The starting design is a 120-residue nanobody (VHH) with no reliably predicted way of sitting on its target, an HTH merR-type domain-containing protein from Bacillota. Every structure and binding outcome here comes from computation rather than experiment.

Target sequence: MAHYSIGEFAKKTGLSISTLRYYEQEKLIYSHREENNRRYYDDSDIAWTQFIIRLKKTGMSIKNMQEYADLRYKGDSTIPQRHRLLFFQLDELHKQQTEINQHIDFLEKKIKTYLGINPN

Starting design: EVQLVESGGGVVQPGGSLRLSCAASGFPFEYYFMSWVRQAPGKGPEWVSSISGTLGVRYYADSVKGRFTISRDNSKNTLYLQMNSLRPEDTALYYCAREESPSFGDFDKSSQGTLVTVSS

Folding the sequences together gives this model.
Amino acid sequence: MAHYSIGEFAKKTGLSISTLRYYEQEKLIYSHREENNRRYYDDSDIAWTQFIIRLKKTGMSIKNMQEYADLRYKGDSTIPQRHRLLFFQLDELHKQQTEINQHIDFLEKKIKTYLGINPN
Amino acid sequence: EVQLVESGGGVVQPGGSLRLSCAASGFPFEYYFMSWVRQAPGKGPEWVSSISGTLGVRYYADSVKGRFTISRDNSKNTLYLQMNSLRPEDTALYYCAREESPSFGDFDKSSQGTLVTVSS
Repeated sequence: MAHYSIGEFAKKTGLSISTLRYYEQEKLIYSHREENNRRYYDDSDIAWTQFIIRLKKTGMSIKNMQEYADLRYKGDSTIPQRHRLLFFQLDELHKQQTEINQHIDFLEKKIKTYLGINPN
Repeated sequence: EVQLVESGGGVVQPGGSLRLSCAASGFPFEYYFMSWVRQAPGKGPEWVSSISGTLGVRYYADSVKGRFTISRDNSKNTLYLQMNSLRPEDTALYYCAREESPSFGDFDKSSQGTLVTVSS
């Protein structure tokens, strides 16, 4: 299994080193230790970090991402609780989607009013 | 304004059944996790069951699994709890709640409650 330094890991995840250190400080990711106590990451950490990036892009709060990460560290017994976090975020996104659609509908109707006098 | 109004409580013999309803208004019900919570005399609140918004994913406390069924009808803005095989220890004030976060017990709106008494 390949061991990556933080610089190599940053390149593979597309994140800056400072962002990775922030994620580690916030307990969203964890490094491993070599026999000489040097920090390293592996391929499973890449997959996990990519998942964290995707969660952040959904607008999940830092608090909820921290809870997800803590539950994952505890093992597979917490999968139902982790799914609850994801479903909660999904409901939030659906609510936001409805609000956006309402704004789009309002503007479309307003624009049709200006154009609908002669829509051809 | 957000309103939650429950009904369906009463007195029932052990082994009997009751169905609770919770009518919701003043918010987009279909995008919220909803919960049933109960409070037995002289005890603190106990989470009973939750259901996610649009996907309807259901969660139960161990004490009610297999006996209680949570459901919702988003077209009627109504939450339900079907309680079967009732036991004396199910005696409590039952209320519905809207969840503020995925953490259990983090509710921002609750109904006043309907009393369920299980006794011979």

Residues are numbered sequentially along each chain, not by an antibody scheme. All changes are in the binder, and each round builds on the best design so far, the incumbent.

Round 1 makes Tyr31→Arg/Tyr59→Asp, and the predicted interaction loses strength against the starting design. Two aromatic rings give way to charges, one in the first binding loop and one just past the second. Neither design docks convincingly, so contacts cannot explain the loss.

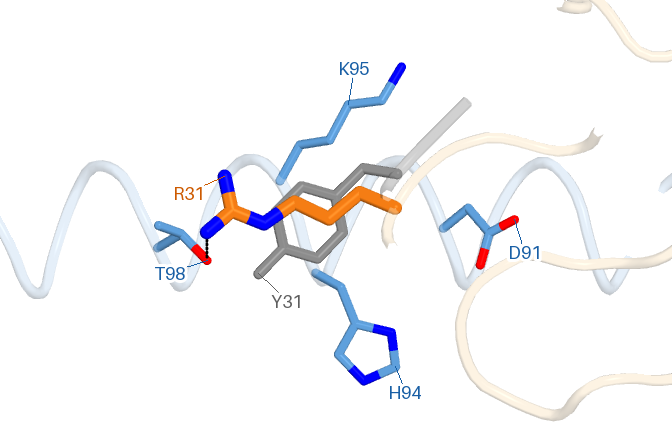
Tyr31→Arg, with the old side chain in gray, the new one in orange, and target Asp91, His94, Lys95 and Thr98 in blue. Only one of the repeated predictions is pictured each time, with dashes for its possible hydrogen bonds; the text follows the consensus of the predictions, so the two can differ.

In round 2, Phe33→Met/Phe104→Glu loosens predicted binding. A flexible side chain replaces a ring in the first loop, and an acid replaces another in the third. Losing flat hydrophobic surface may matter, but there is no dependable pose to check this against.

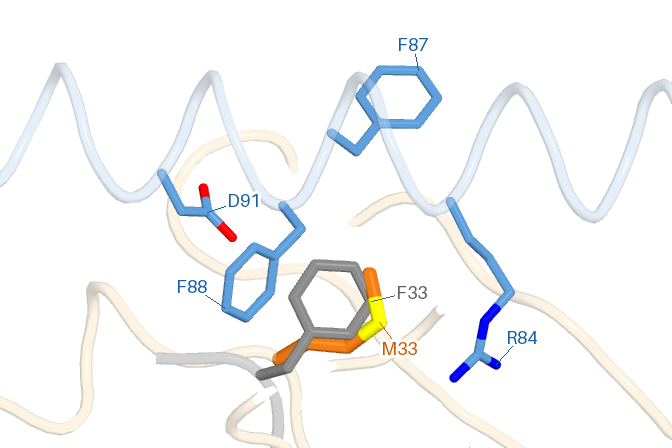
Phe33→Met beside target Arg84, Phe87, Phe88 and Asp91.

For round 3, the model says Tyr31→Pro/Tyr32→Ile/Phe104→Leu weakens the interface. Three aromatic residues become aliphatic, and proline also restricts the first loop's backbone. The binder's placement remains uncertain, as does the cause.

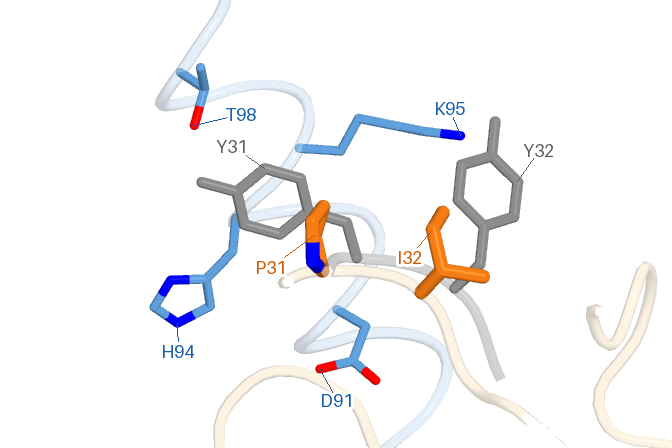
Tyr31→Pro/Tyr32→Ile with target Asp91, His94, Lys95 and Thr98.

Round 4's Tyr31→Arg/Phe33→Asp is estimated to diminish binding. The first loop trades two rings for opposite charges, which are costly to bury without partners. Again, no trustworthy contacts emerge to explain the result.

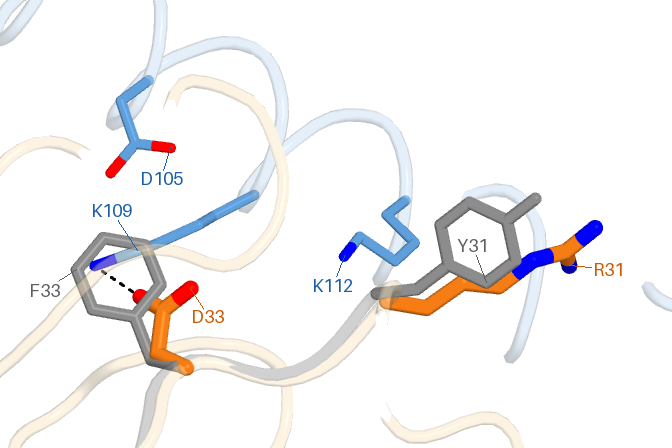
Tyr31→Arg/Phe33→Asp with target Asp105, Lys109 and Lys112, the old binder laid onto the new pose.

With Pro28→Ile/Ser52→Arg/Tyr59→Glu in round 5, the modelled interaction is weaker than the incumbent's. These changes free the first loop's backbone and add charges around the second, without settling the binder on a site. The starting design stays in place.

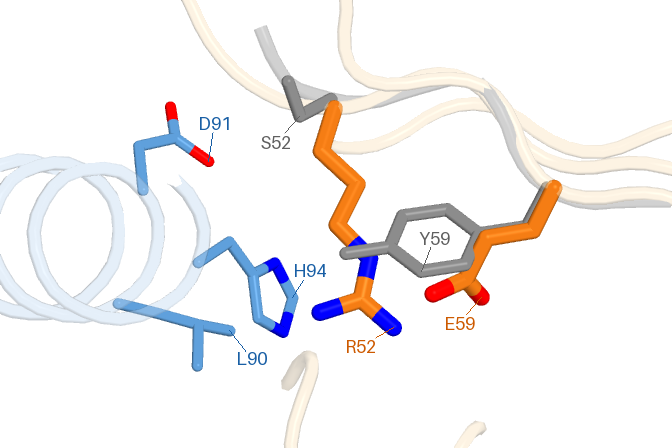
Ser52→Arg/Tyr59→Glu with target Leu90, Asp91 and His94, the old binder laid onto the new pose.

Engineered into the incumbent in round 6, Tyr31→Asn/Thr54→Arg/Leu55→His greatly tightens predicted binding. A defined pose appears on a helical face of the target. Binder Asn31 lies against target His94 and Lys95, and hydrogen-bonds to Thr98 and the His94 backbone. Binder Arg54 also rests on target His94, while binder His55 meets the hydrophobic target residues Phe87 and Leu90.

A short amide suits close polar contacts, and a histidine ring can cover nonpolar surface while tolerating water. Either could help fix the pose, but the three changes arrive together and share the credit. All are carried forward.

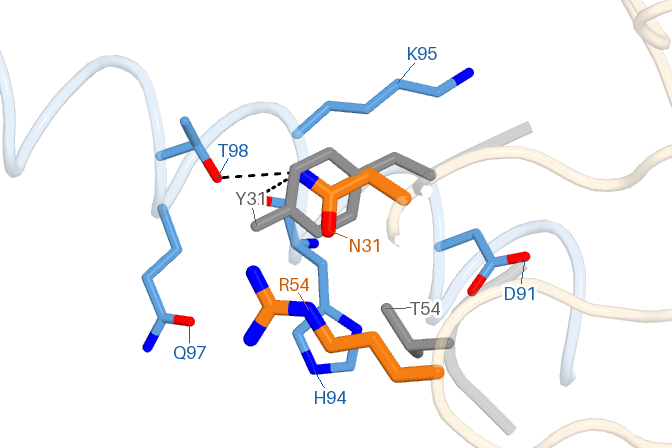
Tyr31→Asn/Thr54→Arg among target Asp91, His94, Lys95, Gln97 and Thr98.

In round 7, the model says Asn31→Phe/Glu99→Ile/Pro102→Asn severely weakens the interface. Phenylalanine cannot supply the side-chain hydrogen bonds of binder Asn31, and isoleucine cannot replace the salt bridge from binder Glu99 to target Arg84. The incumbent's Pro102 nestles against target Asn64, Leu85 and Phe88, with its backbone hydrogen-bonded to Arg84. With all three anchors altered, the pose becomes unreliable, and no one change can be blamed.

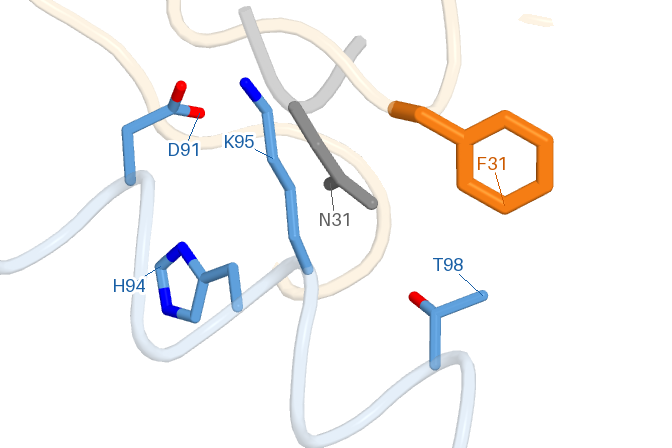
Asn31→Phe beside target Asp91, His94, Lys95 and Thr98.

Round 8 tries Tyr32→His/Phe33→Tyr/Pro102→Leu, and estimated binding falls sharply. In the incumbent, Tyr32 leans on target Lys95, and Phe33 fits against target Arg84, Phe87 and Phe88. The variant has no clear docking position. Although the changes look mild, an added hydroxyl may crowd the aromatic cluster, and leucine may release a loop shape that proline holds.

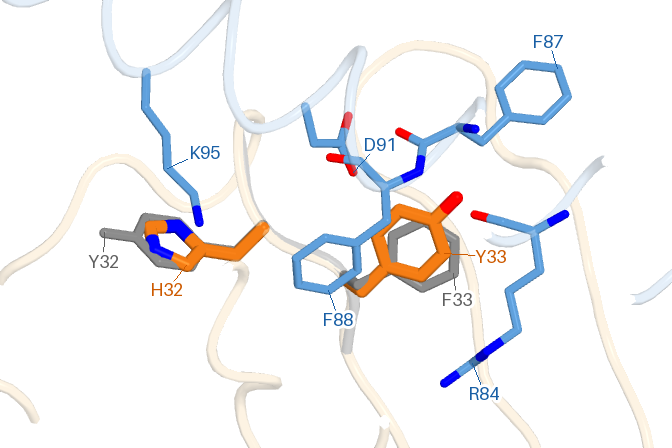
Tyr32→His/Phe33→Tyr with target Arg84, Phe87, Phe88 and Lys95, the variant laid onto the earlier design's pose.

The Tyr32→Leu/Arg54→Tyr/Ser101→Gly variant of round 9 loses much of the incumbent's predicted strength. It replaces the binder residues resting on target Lys95 and His94, along with a serine that only grazes target Phe88, and can no longer be placed with confidence. Poorer packing and a more flexible third loop are both plausible causes.

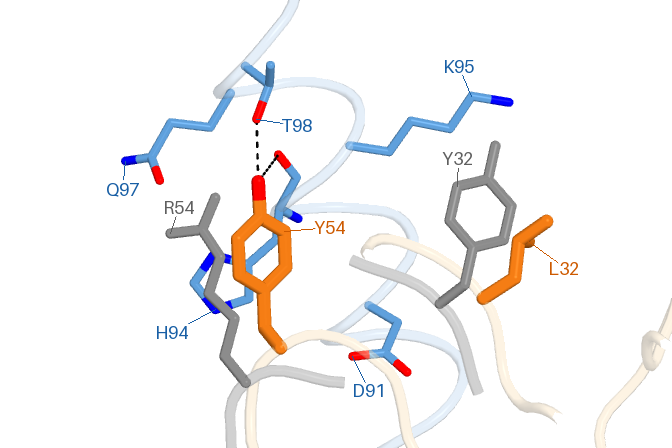
Tyr32→Leu/Arg54→Tyr with target Asp91, His94, Lys95, Gln97 and Thr98.

Introduced in round 10, Phe33→Val/Ser101→Ala greatly loosens modelled binding. The defined pose disappears. Binder Ser101 makes little contact, so suspicion falls on Val33, which is probably too short to span target Arg84, Phe87 and Phe88 as the ring does. The paired changes leave that unproven.

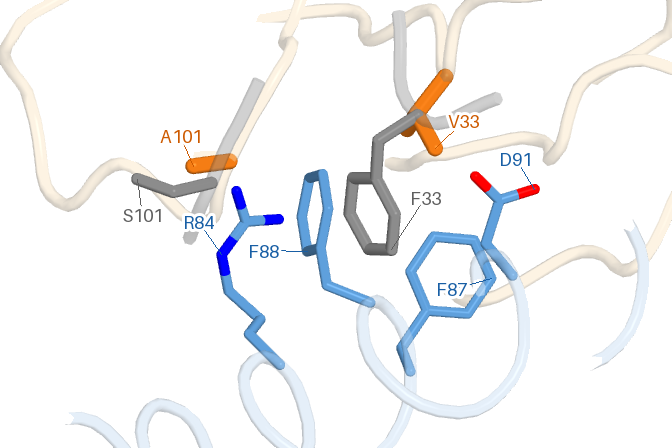
Phe33→Val/Ser101→Ala beside target Arg84, Phe87, Phe88 and Asp91.

For round 11, the model says Asn31→His/Arg54→Thr/His55→Arg weakens the interface. Here the pose survives. Binder His31 keeps the packing and the bond to target Thr98, but loses the bond to the target His94 backbone. Binder Arg55 still touches target Phe87 but lets go of Leu90. Meanwhile binder Thr54 lies against target Leu90 and His94 and gains hydrogen bonds to Asp91 and His94.

The losses at positions 31 and 55 may outweigh those gains, since new hydrogen bonds must repay the cost of displacing water. Arg54 is evidently not essential for docking. The round 6 design remains the incumbent.

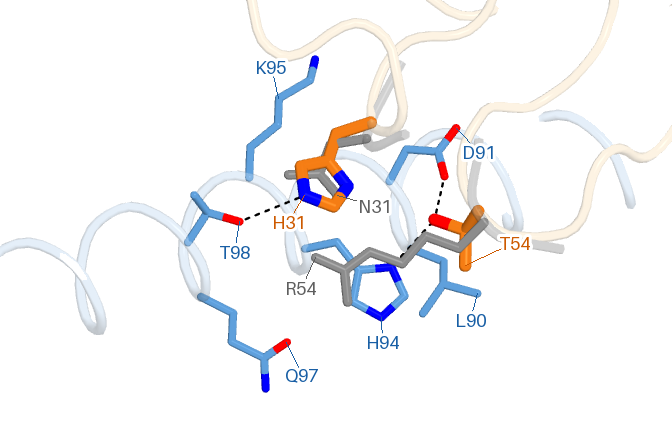
Asn31→His/Arg54→Thr among target Leu90, Asp91, His94, Lys95 and Thr98.

Round 12's Val57→Ala/Ser103→Arg is estimated to boost binding. Binder Ser103 only brushes target Lys63 and Glu67, whereas the longer arginine forms a salt bridge with Glu67 and a hydrogen bond to target Asn64. It also lies against target Lys63, a like charge whose repulsion the new bonds may offset.

Binder Ala57 keeps valine's contact with target Phe87. Elsewhere, binder Ser52 now touches that same ring, and binder Tyr59 gains a hydrogen bond to the target Arg84 backbone. The arginine offers the most direct explanation, but the smaller alanine may also help the binder settle. Both changes are kept.

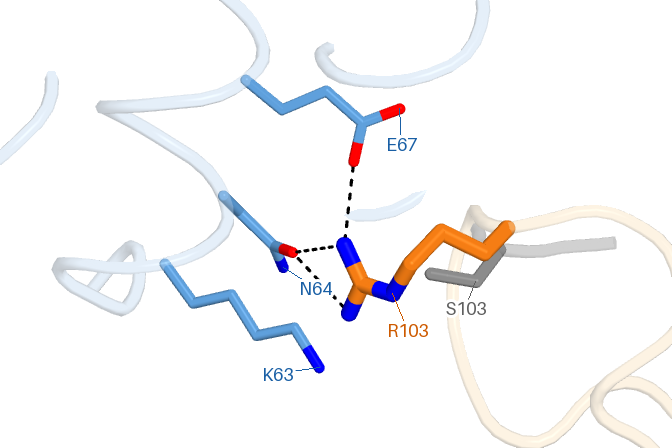
Ser103→Arg with target Lys63, Asn64 and Glu67.

With Gly53→Lys/Arg54→Leu/His55→Arg in round 13, the predicted interaction is far weaker than the incumbent's. The backbone of binder Gly53 hydrogen-bonds to target Asp91, a close approach that may leave no room for lysine. The neighbouring changes disturb the residues covering target His94, Phe87 and Leu90, and no reliable pose remains. Arg55 is compatible with docking in round 11, which points tentatively to the other two changes.

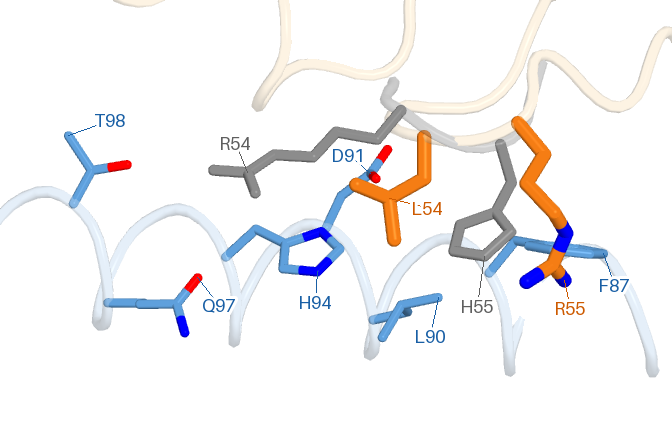
Arg54→Leu/His55→Arg with target Phe87, Leu90, Asp91 and His94, the variant laid onto the earlier design's pose.

Built into the incumbent in round 14, Gly53→Lys/Tyr59→Gln/Ser101→Arg sharply loosens predicted binding. The binder's placement becomes uncertain. Besides losing the glycine, it gives up the tyrosine that both rests on and bonds to target Arg84. Binder Arg101 also brings a bulky positive group near that target arginine, so crowding, lost contact and repulsion could each contribute.

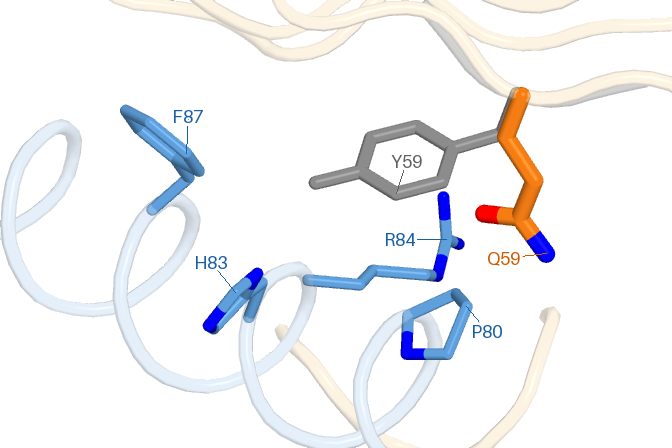
Tyr59→Gln with target Pro80, His83, Arg84 and Phe87, the variant laid onto the earlier design's pose.

In round 15, the model says Asn31→Arg/Tyr32→Arg/Tyr59→Leu greatly weakens the interface. Two arginines replace residues that touch target Lys95, where they are likely to be repelled, and leucine lacks the hydroxyl to reach the target Arg84 backbone. The variant does not dock convincingly, so these reasons are inferred from the incumbent.

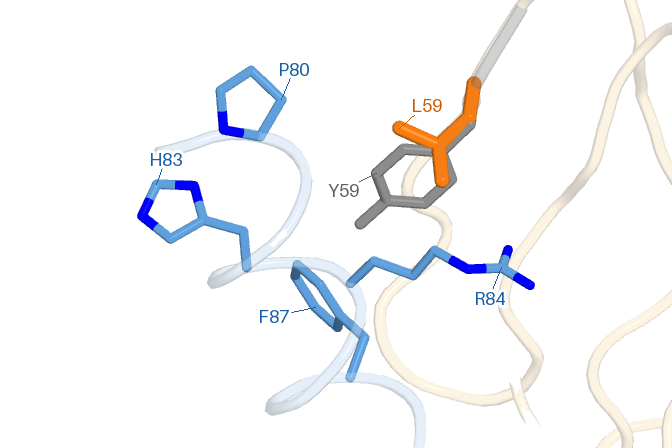
Tyr59→Leu with target Pro80, His83, Arg84 and Phe87, the variant laid onto the earlier design's pose.

Round 16 tries Tyr32→Gln/Ser101→Phe/Pro102→Glu, and estimated binding drops steeply. No settled pose is found. Glutamate puts a charge where proline meets the nonpolar target Leu85 and Phe88, which is probably a poor match. The large ring at binder position 101 and the loss of tyrosine against target Lys95 may add to the cost.

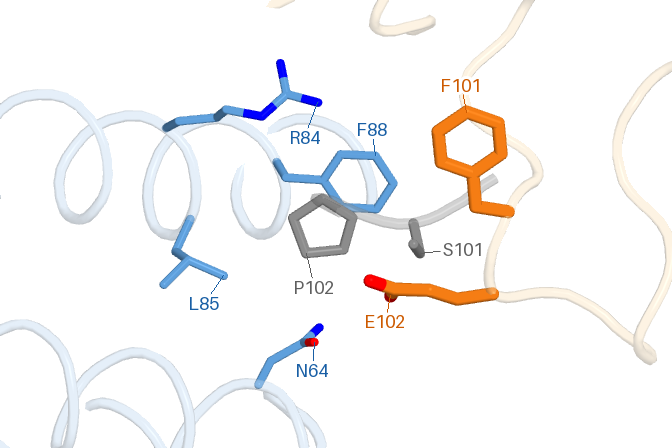
Ser101→Phe/Pro102→Glu with target Asn64, Arg84, Leu85 and Phe88, the variant laid onto the earlier design's pose.

The Gly56→Lys/Glu100→Lys/Phe104→Pro variant of round 17 gains predicted strength over the incumbent. Binder Pro104 sits against target Arg84, which phenylalanine only skims. Binder Ser50 gains a hydrogen bond to the same arginine, and binder Arg103 now packs against target Glu67.

Proline may steady the third loop in a better-fitting shape. Binder Lys56 makes no lasting contact, and Lys100 merely grazes target Phe88 as glutamate does, so contacts do not explain any part the lysines play. All three changes go forward.

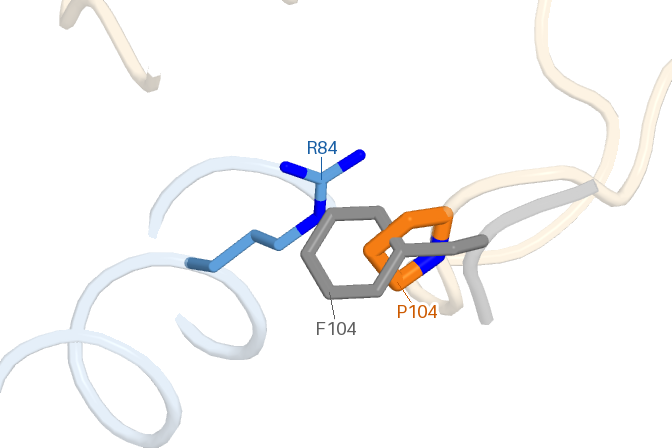
Phe104→Pro beside target Arg84.

In round 18, Tyr32→Asp/Phe33→Arg greatly loosens computed binding. The incumbent's Phe33 touches target Arg84, Phe87 and Phe88, and its backbone bonds to Asp91. One might expect the new charges to pair with target Lys95 and Asp91, yet the pose is lost. As in rounds 8 and 10, the result is consistent with a need for a plain aromatic ring at position 33.

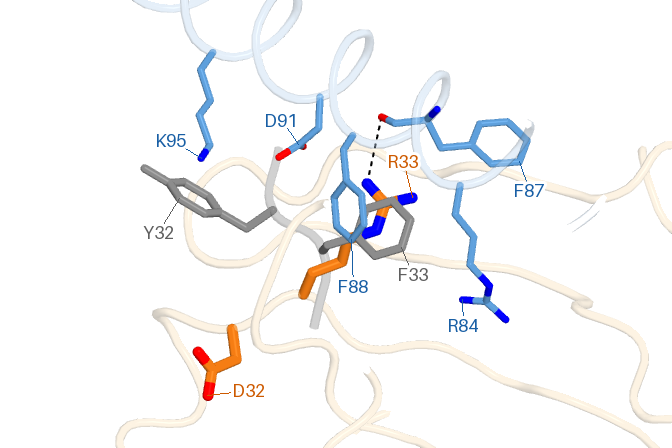
Tyr32→Asp/Phe33→Arg among target Arg84, Phe87, Phe88, Asp91 and Lys95.

For round 19, the model says Gly53→Tyr/Arg54→Leu/Pro104→Glu severely weakens the interface. Tyrosine adds bulk where the binder backbone approaches target Asp91, and the other changes replace side chains resting on target His94 and Arg84. Docking is again unreliable, as in each round that replaces Gly53, although that change is never tested alone.

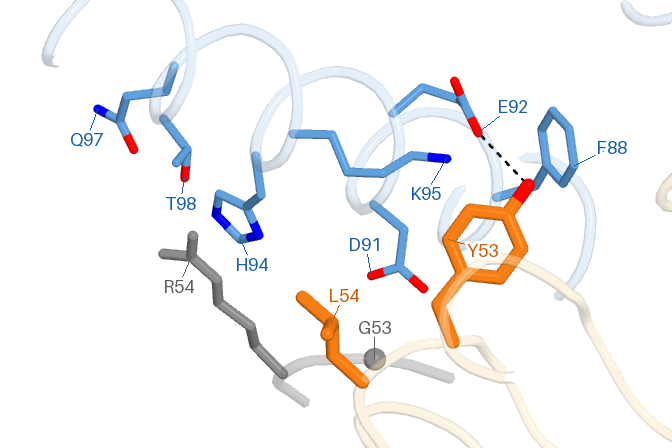
Gly53→Tyr/Arg54→Leu with target Phe88, Asp91, Glu92, His94 and Lys95.

The best design overall is the round 17 variant, carrying Tyr31→Asn/Thr54→Arg/Leu55→His/Gly56→Lys/Val57→Ala/Glu100→Lys/Ser103→Arg/Phe104→Pro. It is predicted to bind far better than the start, with moderate confidence in the modelled interface.

Final design: EVQLVESGGGVVQPGGSLRLSCAASGFPFENYFMSWVRQAPGKGPEWVSSISGRHKARYYADSVKGRFTISRDNSKNTLYLQMNSLRPEDTALYYCAREKSPRPGDFDKSSQGTLVTVSS

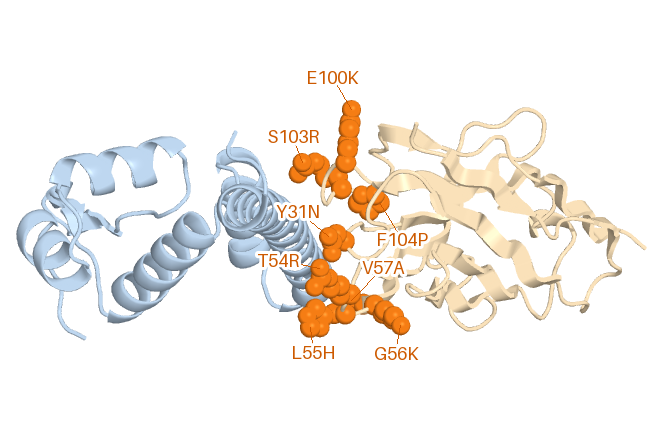
The whole final complex, with the target in pale blue, the binder in pale orange and the side chains that differ from the start as orange spheres.

The predictions favor a binder that covers target Phe87 and Phe88 and surrounds the neighbouring Arg84. On the binder, that means a phenyl ring at 33, an acid at 99 for the salt bridge, hydroxyl-bearing Ser50 and Tyr59, and compact prolines at 102 and 104. His55 and a small nonpolar residue at 57 extend the cover over target Phe87. Further along the helix, they favor glycine at binder position 53 beside target Asp91, tyrosine at 32 against target Lys95, and a short amide at 31 that bonds to target His94 and Thr98. At the other edge, a long positive side chain at binder position 103 reaches target Asn64 and Glu67.

Because every round combines changes, these preferences remain inferences. Within that limit, the predictions argue against bulk at binder position 53, a smaller or more polar residue at 33, arginine at 31 or 32, and giving up Glu99 or Pro102.